A cysteine in a loop, with an isoleucine close by and arginines and lysines in the surrounding surface, marks the binding site on the target, bacterial ferredoxin III. All structures and outcomes described here are computed, and none comes from an experiment.

Target sequence: MEQIVSYRKNGTPFTPLYIAGVNHEKCIGCGRCFKVCGEEVFTLVERATLGLEDDDYEDEGAMVMKVKDDGNCIGCSACKRVCPKGAVTHAV

Starting binder, a 73-residue minibinder with three helices: SSEDEAADIIKDIMKELRDKTKQAKEARGGKLSQEEIDKLIEEGAKLLEKNGLEDWVPDEMPSGFRILIIKYQ

Structure prediction before any mutation:
Amino acid sequence: MEQIVSYRKNGTPFTPLYIAGVNHEKCIGCGRCFKVCGEEVFTLVERATLGLEDDDYEDEGAMVMKVKDDGNCIGCSACKRVCPKGAVTHAV
Amino acid sequence: SSEDEAADIIKDIMKELRDKTKQAKEARGGKLSQEEIDKLIEEGAKLLEKNGLEDWVPDEMPSGFRILIIKYQ
């Protein structure tokens, strides 16, 4: 098991959680996670490209945030914390 | 909204830490010492506190700062 060990401000060990995905049912396409992430983890796409077209008849929520490159994630959780819908998930 | 304001603040803090890390690397001519990394992390934590984001200080953000600094050194 290869897990990165980091540290809290008080110096104790911390195993960061990294981006796992965006819950596309909850995401409203607001772009806050994209704005806060300087590591280019996210990209905005049309919901149809993700196979979620059942709800695509009112133009509402036509765009959704997608993980583009999870390898760039630094585990800071800022994107999760700024999401108004709790759509951003993290895992080891 | 408050999440939108926090996103702007965090974006600016992370940019400042990236810039300071690159500057310190150039001045040193190589990888930063542990003391230099810890100093940069503390500066990031102080910026969070200054901007009313003190509840972000203990866990994930300092860990993220460390990983960010190591990435750009």
């Amino acid at each position: 098991m290869e897990q990165i060990v980091s540290y809290r401000k008080n110096g104790t060990p911390f195993t960061p959680l990294y981006i796992a995905g965006v819950n596309h049912e909850k995401c409203i396409g607001c772009g806050r996670c994209f704005k806060v992430c300087g590591e280019e983890v996210f990209t905005l796409v049309e919901r149809a490209t993700l196979g979620l077209e059942d709800d695509d008849y009112e133009d509402e929520g036509a765009m959704v945030m997608k993980v583009k490159d999870d390898g760039n994630c630094i585990g800071c959780s800022a994107c999760k914390r700024v999401c108004p819908k709790g759509a951003v998930t993290h895992a080891v | 909204s408050s999440e939108d304001e926090a996103a702007d603040i965090i974006k600016d803090i992370m940019k400042e830490l990236r810039d300071k890390t690159k500057q310190a690397k150039e001045a040193r001519g190589g990888k930063l010492s542990q003391e230099e990394i810890d100093k940069l992390i503390e500066e990031g934590a102080k910026l969070l506190e200054k901007n009313g984001l003190e509840d972000w200080v203990p866990d994930e953000m300092p860990s993220g700062f460390r990983i960010l600094i190591i990435k750009y050194q």

Each variant is compared with the template, the best design so far, which at first is the starting binder. Substitutions are always in the binder, and the residues they contact are the target's.

Variant 1 is E60R+G64D, both in helix 3. E60 rests against target F14, C76 and S77, while G64 grazes I74 and C76. The pair is predicted to impair binding severely, and the binder can no longer be placed with confidence. An arginine near basic target residues or a carboxylate beside nonpolar ones could each be responsible.

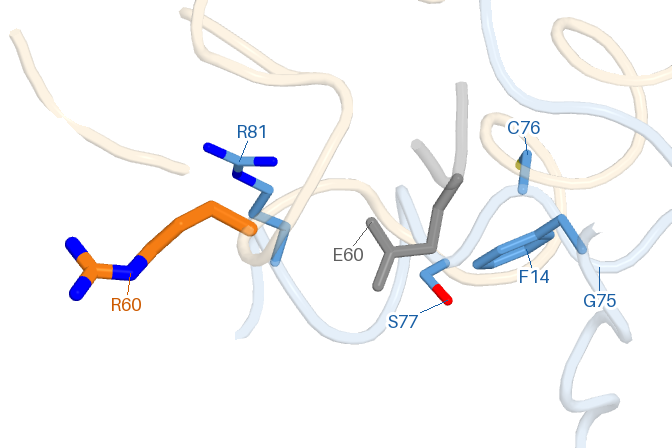
E60R, overlaid on the template's pose near target F14, C76, S77 and R81, with the old side chain gray, the new one orange and target residues blue. Each close-up shows one of several predicted models, with close polar atoms joined by dashes; only those that persist from model to model count as bonds in the text.

Variant 2, D59T+M61I+R66K, also alters helix 3. D59 forms a salt bridge with target R8 and touches F14, M61 meets C76, and R66 lies against Y7. By the score it is far inferior. No reliable complex emerges, so removal of the charge that pairs with R8 is only one candidate cause.

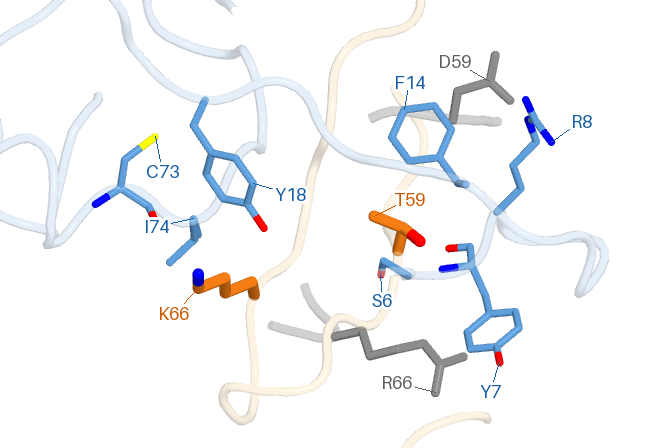
R66K and D59T on the template's pose, beside target Y7, R8 and F14.

Variant 3 combines I10V+D59Q+Y72R. In helix 1, I10 contacts target V36; in helix 3, D59 pairs with R8 and Y72 hydrogen-bonds to E39. Predicted binding is greatly impaired, and the binding mode is uncertain. Glutamine lacks the aspartate's charge and valine has less reach than isoleucine, but their effects cannot be separated from the arginine's.

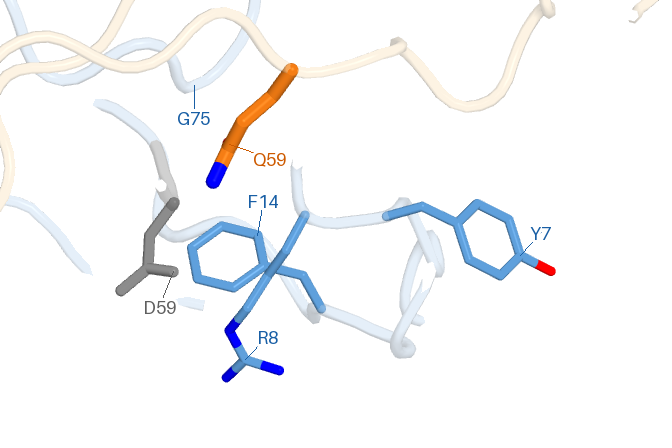
D59Q on the template's pose, with target R8 and F14.

Variant 4 is E42P+D59Y+R66K. E42, in helix 2, forms a salt bridge with target K9, next to the R8 and Y7 held by binder D59 and R66. It proves far inferior by the score, with no dependable placement. Two acids facing a basic loop are gone, and proline may also distort the helix.

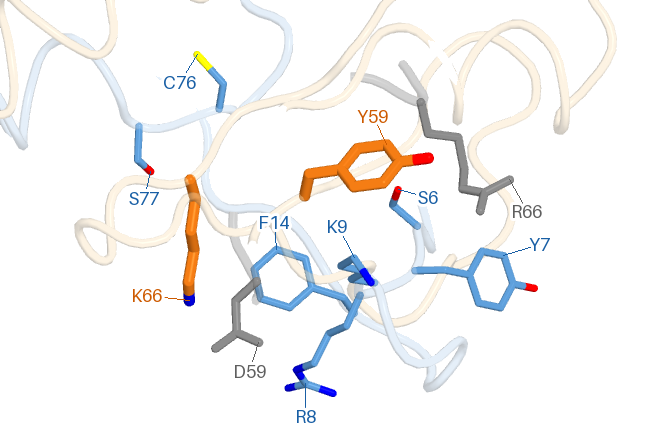
R66K and D59Y on the template's pose, near target Y7, R8, K9 and F14.

Variant 5, P62I+G64A, changes the helix 3 proline lying against target K9 and the glycine that skims I74 and C76. This is predicted to improve binding, and the variant becomes the template. I62 keeps the K9 contact, while the methyl of A64 settles against I74 and C76. Both new residues also suit a helix better than proline and glycine do, so the gain may come from packing, helix stability or both.

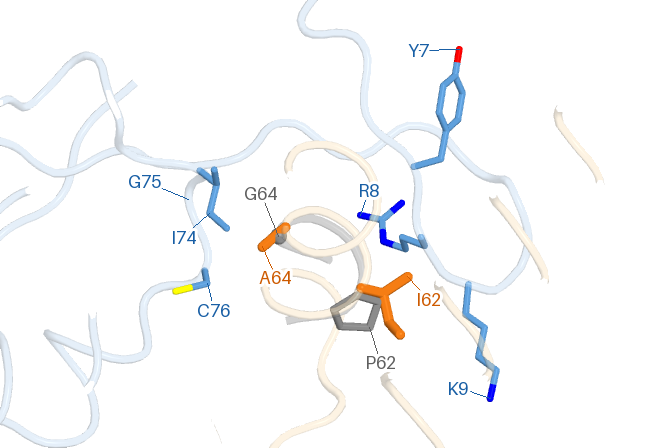
P62I and G64A, with target K9, I74 and C76.

Variant 6 makes E3D+K11A in helix 1, where E3 now only brushes target R32 and V82, and K11 brushes K35 and V36. Predicted binding is essentially unchanged, so the template stays. Both replacements remain at the margin of contact, which probably explains the indifference.

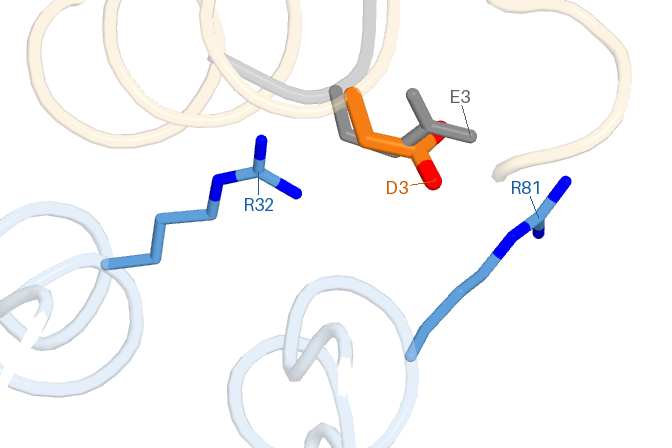
E3D beside target R32 and R81.

Variant 7, I10K+I62P+R66N, replaces side chains resting on target V36, K9 and Y7, respectively. The score rates it far inferior, and its position on the target is unresolved. A charge at a nonpolar contact, the returning proline and the shorter side chain at 66 are all plausible costs.

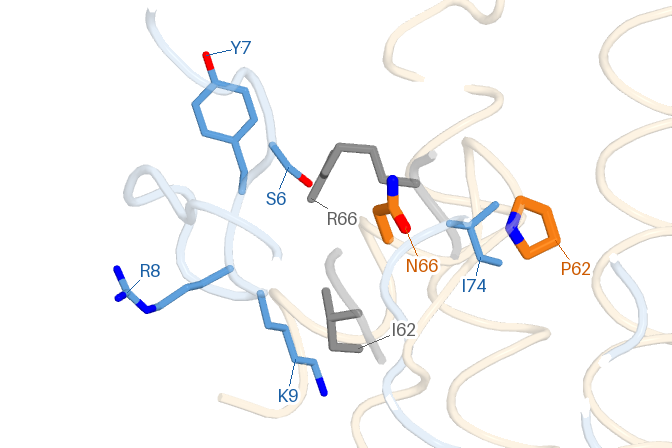
R66N and I62P on the template's pose, near target Y7, R8 and K9.

Variant 8 is E3K+I10R+E60N. E3 lies at the fringe of target R32 and V82, I10 sits on V36, and E60 on F14. The combination is predicted to impair binding. Binder R10 hydrogen-bonds to the V36 backbone and reaches C76 and A78, N60 retains F14, and K3 stays peripheral. However, binder D4 loses its salt bridge to K35, and M14 its contact with C76. Extra positive charge on helix 1 may sit poorly against this basic surface.

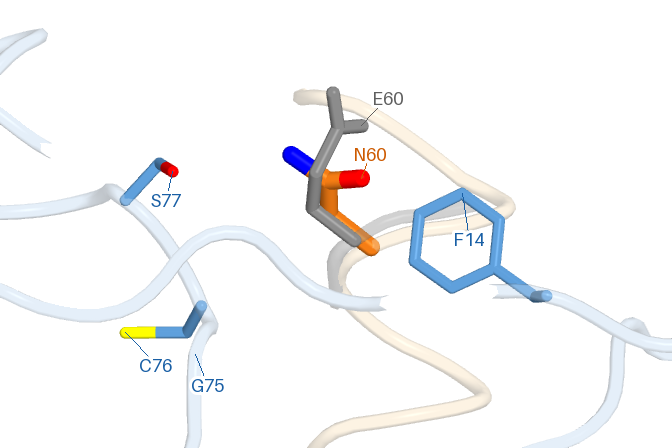
E60N with target F14, C76 and S77.

Variant 9, S1R+E60L, changes the N-terminal serine, hydrogen-bonded to target R32, and the glutamate on F14. A large impairment of binding is predicted, with no trustworthy arrangement of the chains. The new arginine may repel R32, and leucine removes a polar group near S77.

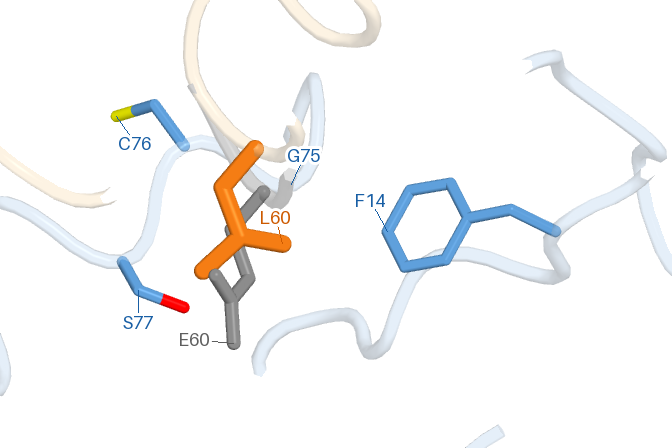
E60L near target F14, C76 and S77.

Variant 10 carries E60L+R66M+Y72F, at helix 3 positions that contact target F14, Y7 and E39. It is far inferior by the score and cannot be positioned reliably. All three substitutions remove polar groups, including the hydroxyl that bonds to E39, which suggests that nonpolar bulk alone does not serve this face.

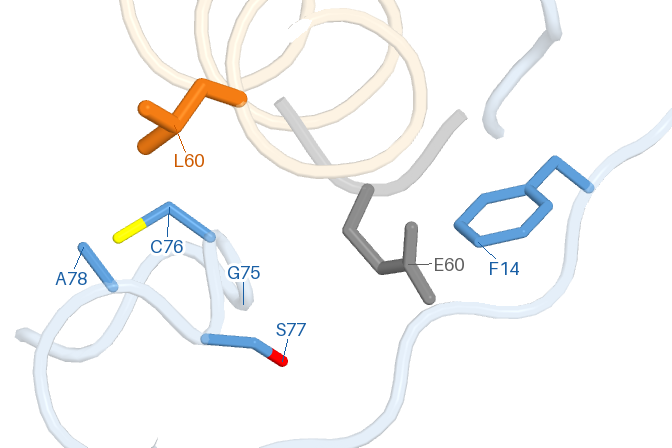
E60L on the template's pose, with target F14, C76, S77 and A78.

Variant 11 is D4E+D8E+W56E. In helix 1, D4 forms salt bridges with target R32 and K35, and D8 with K35; the loop residue W56 lies across A78, R81 and V82. Superior by the score, it becomes the template. E4 pairs with R32 and touches V82, E8 pairs with K35, and E56 gains a salt bridge to R81. Binder A6 and A7 now reach R81 and A78, while I10 trades V36 for C76. Longer acids may suit these basic side chains, and removing tryptophan may give helix 1 room to approach.

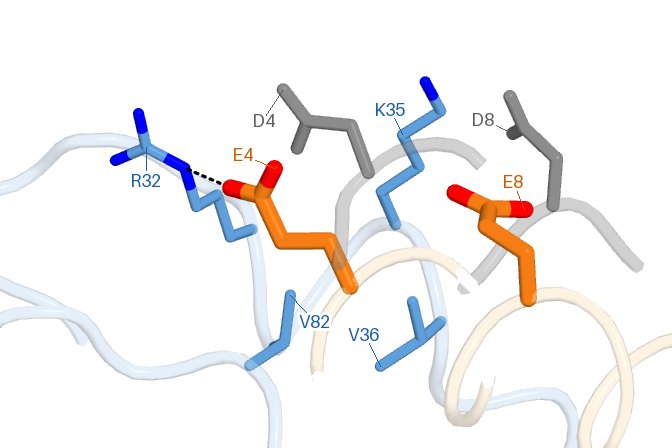
D4E and D8E, with target R32, K35 and V82.

Variant 12 makes A45V+S63A. A45, in helix 2, scarcely reaches target K9, whereas S63, in helix 3, hydrogen-bonds to S6 and touches F14. The pair is predicted to impair binding greatly. V45 has no lasting contact, and A63 meets F14 and P16 without the hydrogen bond. The links from binder E42 to K9 and E60 to S77 also disappear. The missing hydroxyl is a likely contributor, though valine could be disturbing helix 2.

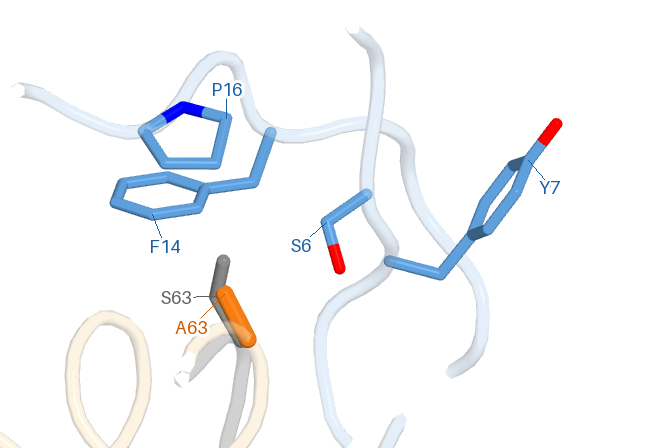
S63A among target S6, F14 and P16.

Variant 13, E8F+M14L+R18K, runs along helix 1. E8 pairs with target K35, M14 touches I74, and R18 engages E39 and the G38 backbone. Binding is predicted to improve, and all three substitutions pass into the template. F8 lies against K35 and V36, L14 covers both I74 and C76, and K18 preserves the E39 salt bridge. Added nonpolar contact may outweigh the lost ion pair, since a lysine's hydrocarbon stem is also a packing surface.

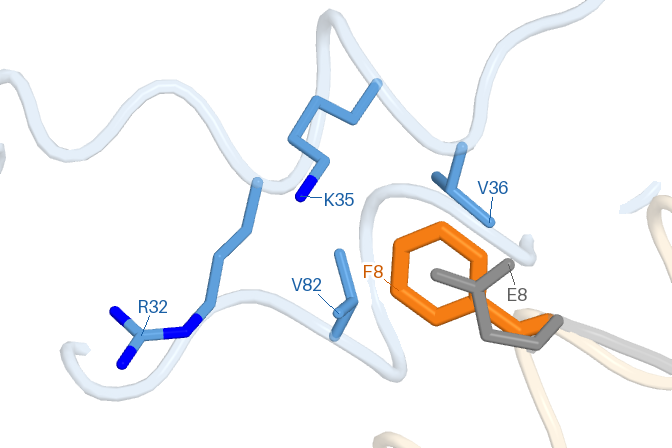
E8F beside target K35 and V36.

Variant 14 repeats E3D+K11A in a changed setting: E3 now pairs with target R81, and K11 bonds to the K35 backbone and touches V36. The score is about level, and the template is kept. D3 only grazes R81 and A11 retains just V36, so those polar contacts appear dispensable.

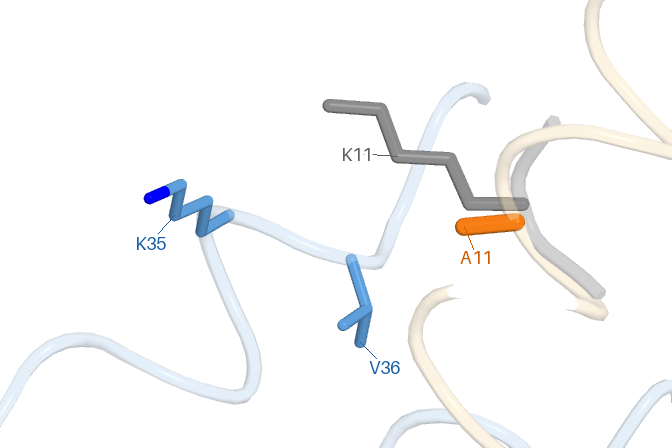
K11A with target K35 and V36.

Variant 15 is E3H+E42R+L68F. The two glutamates pair with target R81 and K9, and L68, in helix 3, rests on I74. The result is far inferior by the score. F68 reaches both I74 and E39, but both salt bridges vanish, as do the contacts of binder K18 with E39, I62 with K9 and R66 with Y7. Reversing the charge opposite K9 may loosen that loop, and the larger ring may crowd E39.

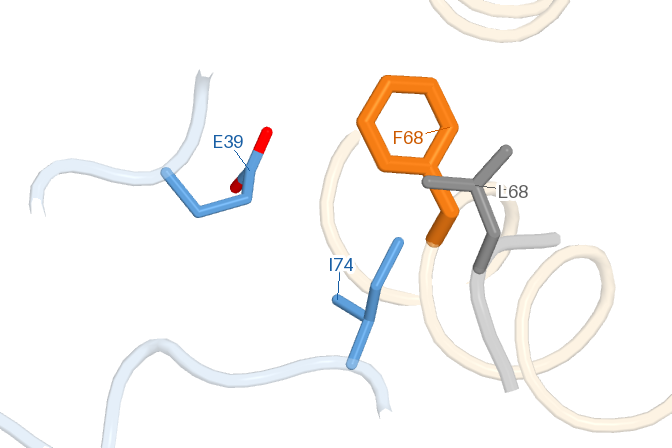
L68F with target E39 and I74.

Variant 16 combines E3A+F8R+I67Y. E3 pairs with target R81, F8 covers K35 and V36, and I67, in helix 3, nestles among S6, P16, Y18 and I74. It is predicted to impair binding sharply. A3 loses the salt bridge, the new arginine finds no stable partner, and Y67 keeps only Y18 and I74. Tyrosine may fit this hollow poorly, and K35 may repel the arginine.

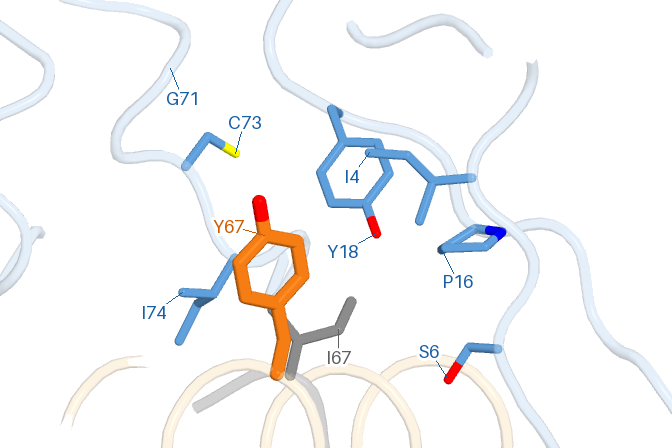
I67Y among target S6, P16, Y18 and I74.

Variant 17, E3D+A24L, changes a partner of target R81 and a helix 1 alanine with no regular target contact. Predicted binding hardly moves, and neither substitution is adopted. This time D3 holds the R81 salt bridge, while L24 remains off the interface, consistent with the neutral result.

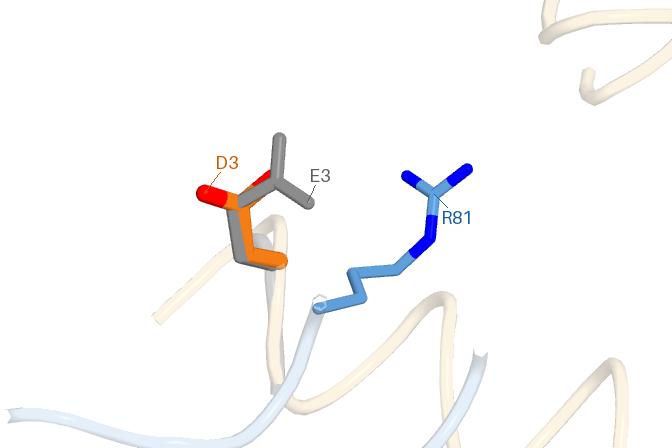
E3D next to target R81.

Variant 18 is S63T+A64V+K71H, all in helix 3. S63 bonds to target S6, A64 sits on C76, and K71 engages E39 and the N72 backbone. By the score it is far inferior. T63 still bonds to S6 and V64 touches I74 and C76, but H71 makes no persistent contact. The salt bridges from binder K18, E42 and D59 to E39, K9 and R8 are lost too. Besides the missing lysine charge, two β-branched residues in close quarters may shift the helix.

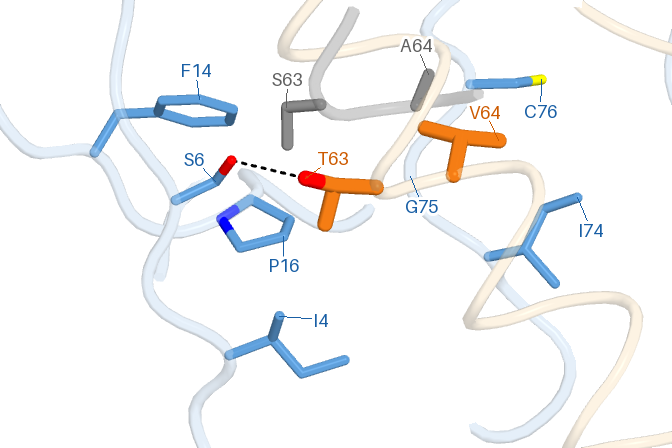
S63T and A64V, with target S6, F14, I74 and C76.

The best design is variant 13, far superior by the score to the starting binder. It carries D4E+D8F+M14L+R18K+W56E+P62I+G64A, and its interface is predicted with confidence.

Final sequence: SSEEEAAFIIKDILKELKDKTKQAKEARGGKLSQEEIDKLIEEGAKLLEKNGLEDEVPDEMISAFRILIIKYQ

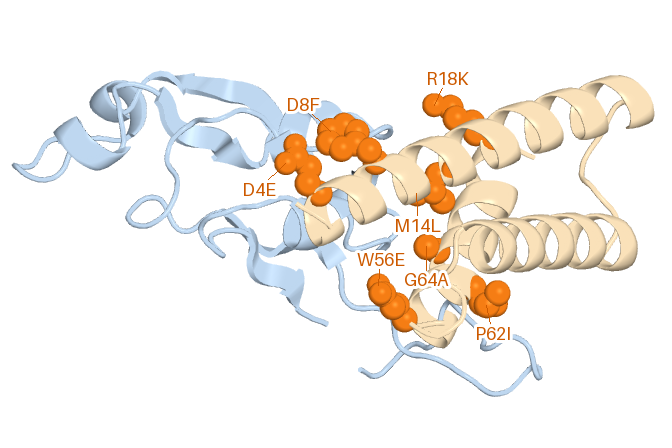
The whole final complex, with the target pale blue, the binder pale orange and side chains that differ from the start as orange spheres.

The predictions favor a closely fitted nonpolar center surrounded by complementary charges, although every variant changes several residues and single-position preferences are therefore inferences. Target I74 and C76 take aliphatic side chains: binder L14, I67 and L68, with a small alanine at 64. Nearby, the favored design has a serine at 63 bonded to target S6, isoleucine at 62 against K9, and phenylalanine at 8 over K35 and V36.

Around this center, the predictions favor acids at binder positions 4, 42, 56 and 59, facing target R32, K9, R81 and R8. Target E39 draws the opposite charge, from binder K18 and K71, along with the hydroxyl of Y72. Binder E60 bonds to target S77, and R66 to the backbone of Y7 and R8. Binder positions 3, 11 and 24 tolerate aspartate, alanine and leucine, respectively.

The changes to avoid are those found in the inferior variants: replacing binder I10, D59, E60, S63 or R66, adding positive charge opposite the target's basic residues, stripping polar groups from helix 3, or going bulkier than A64, I67 and L68.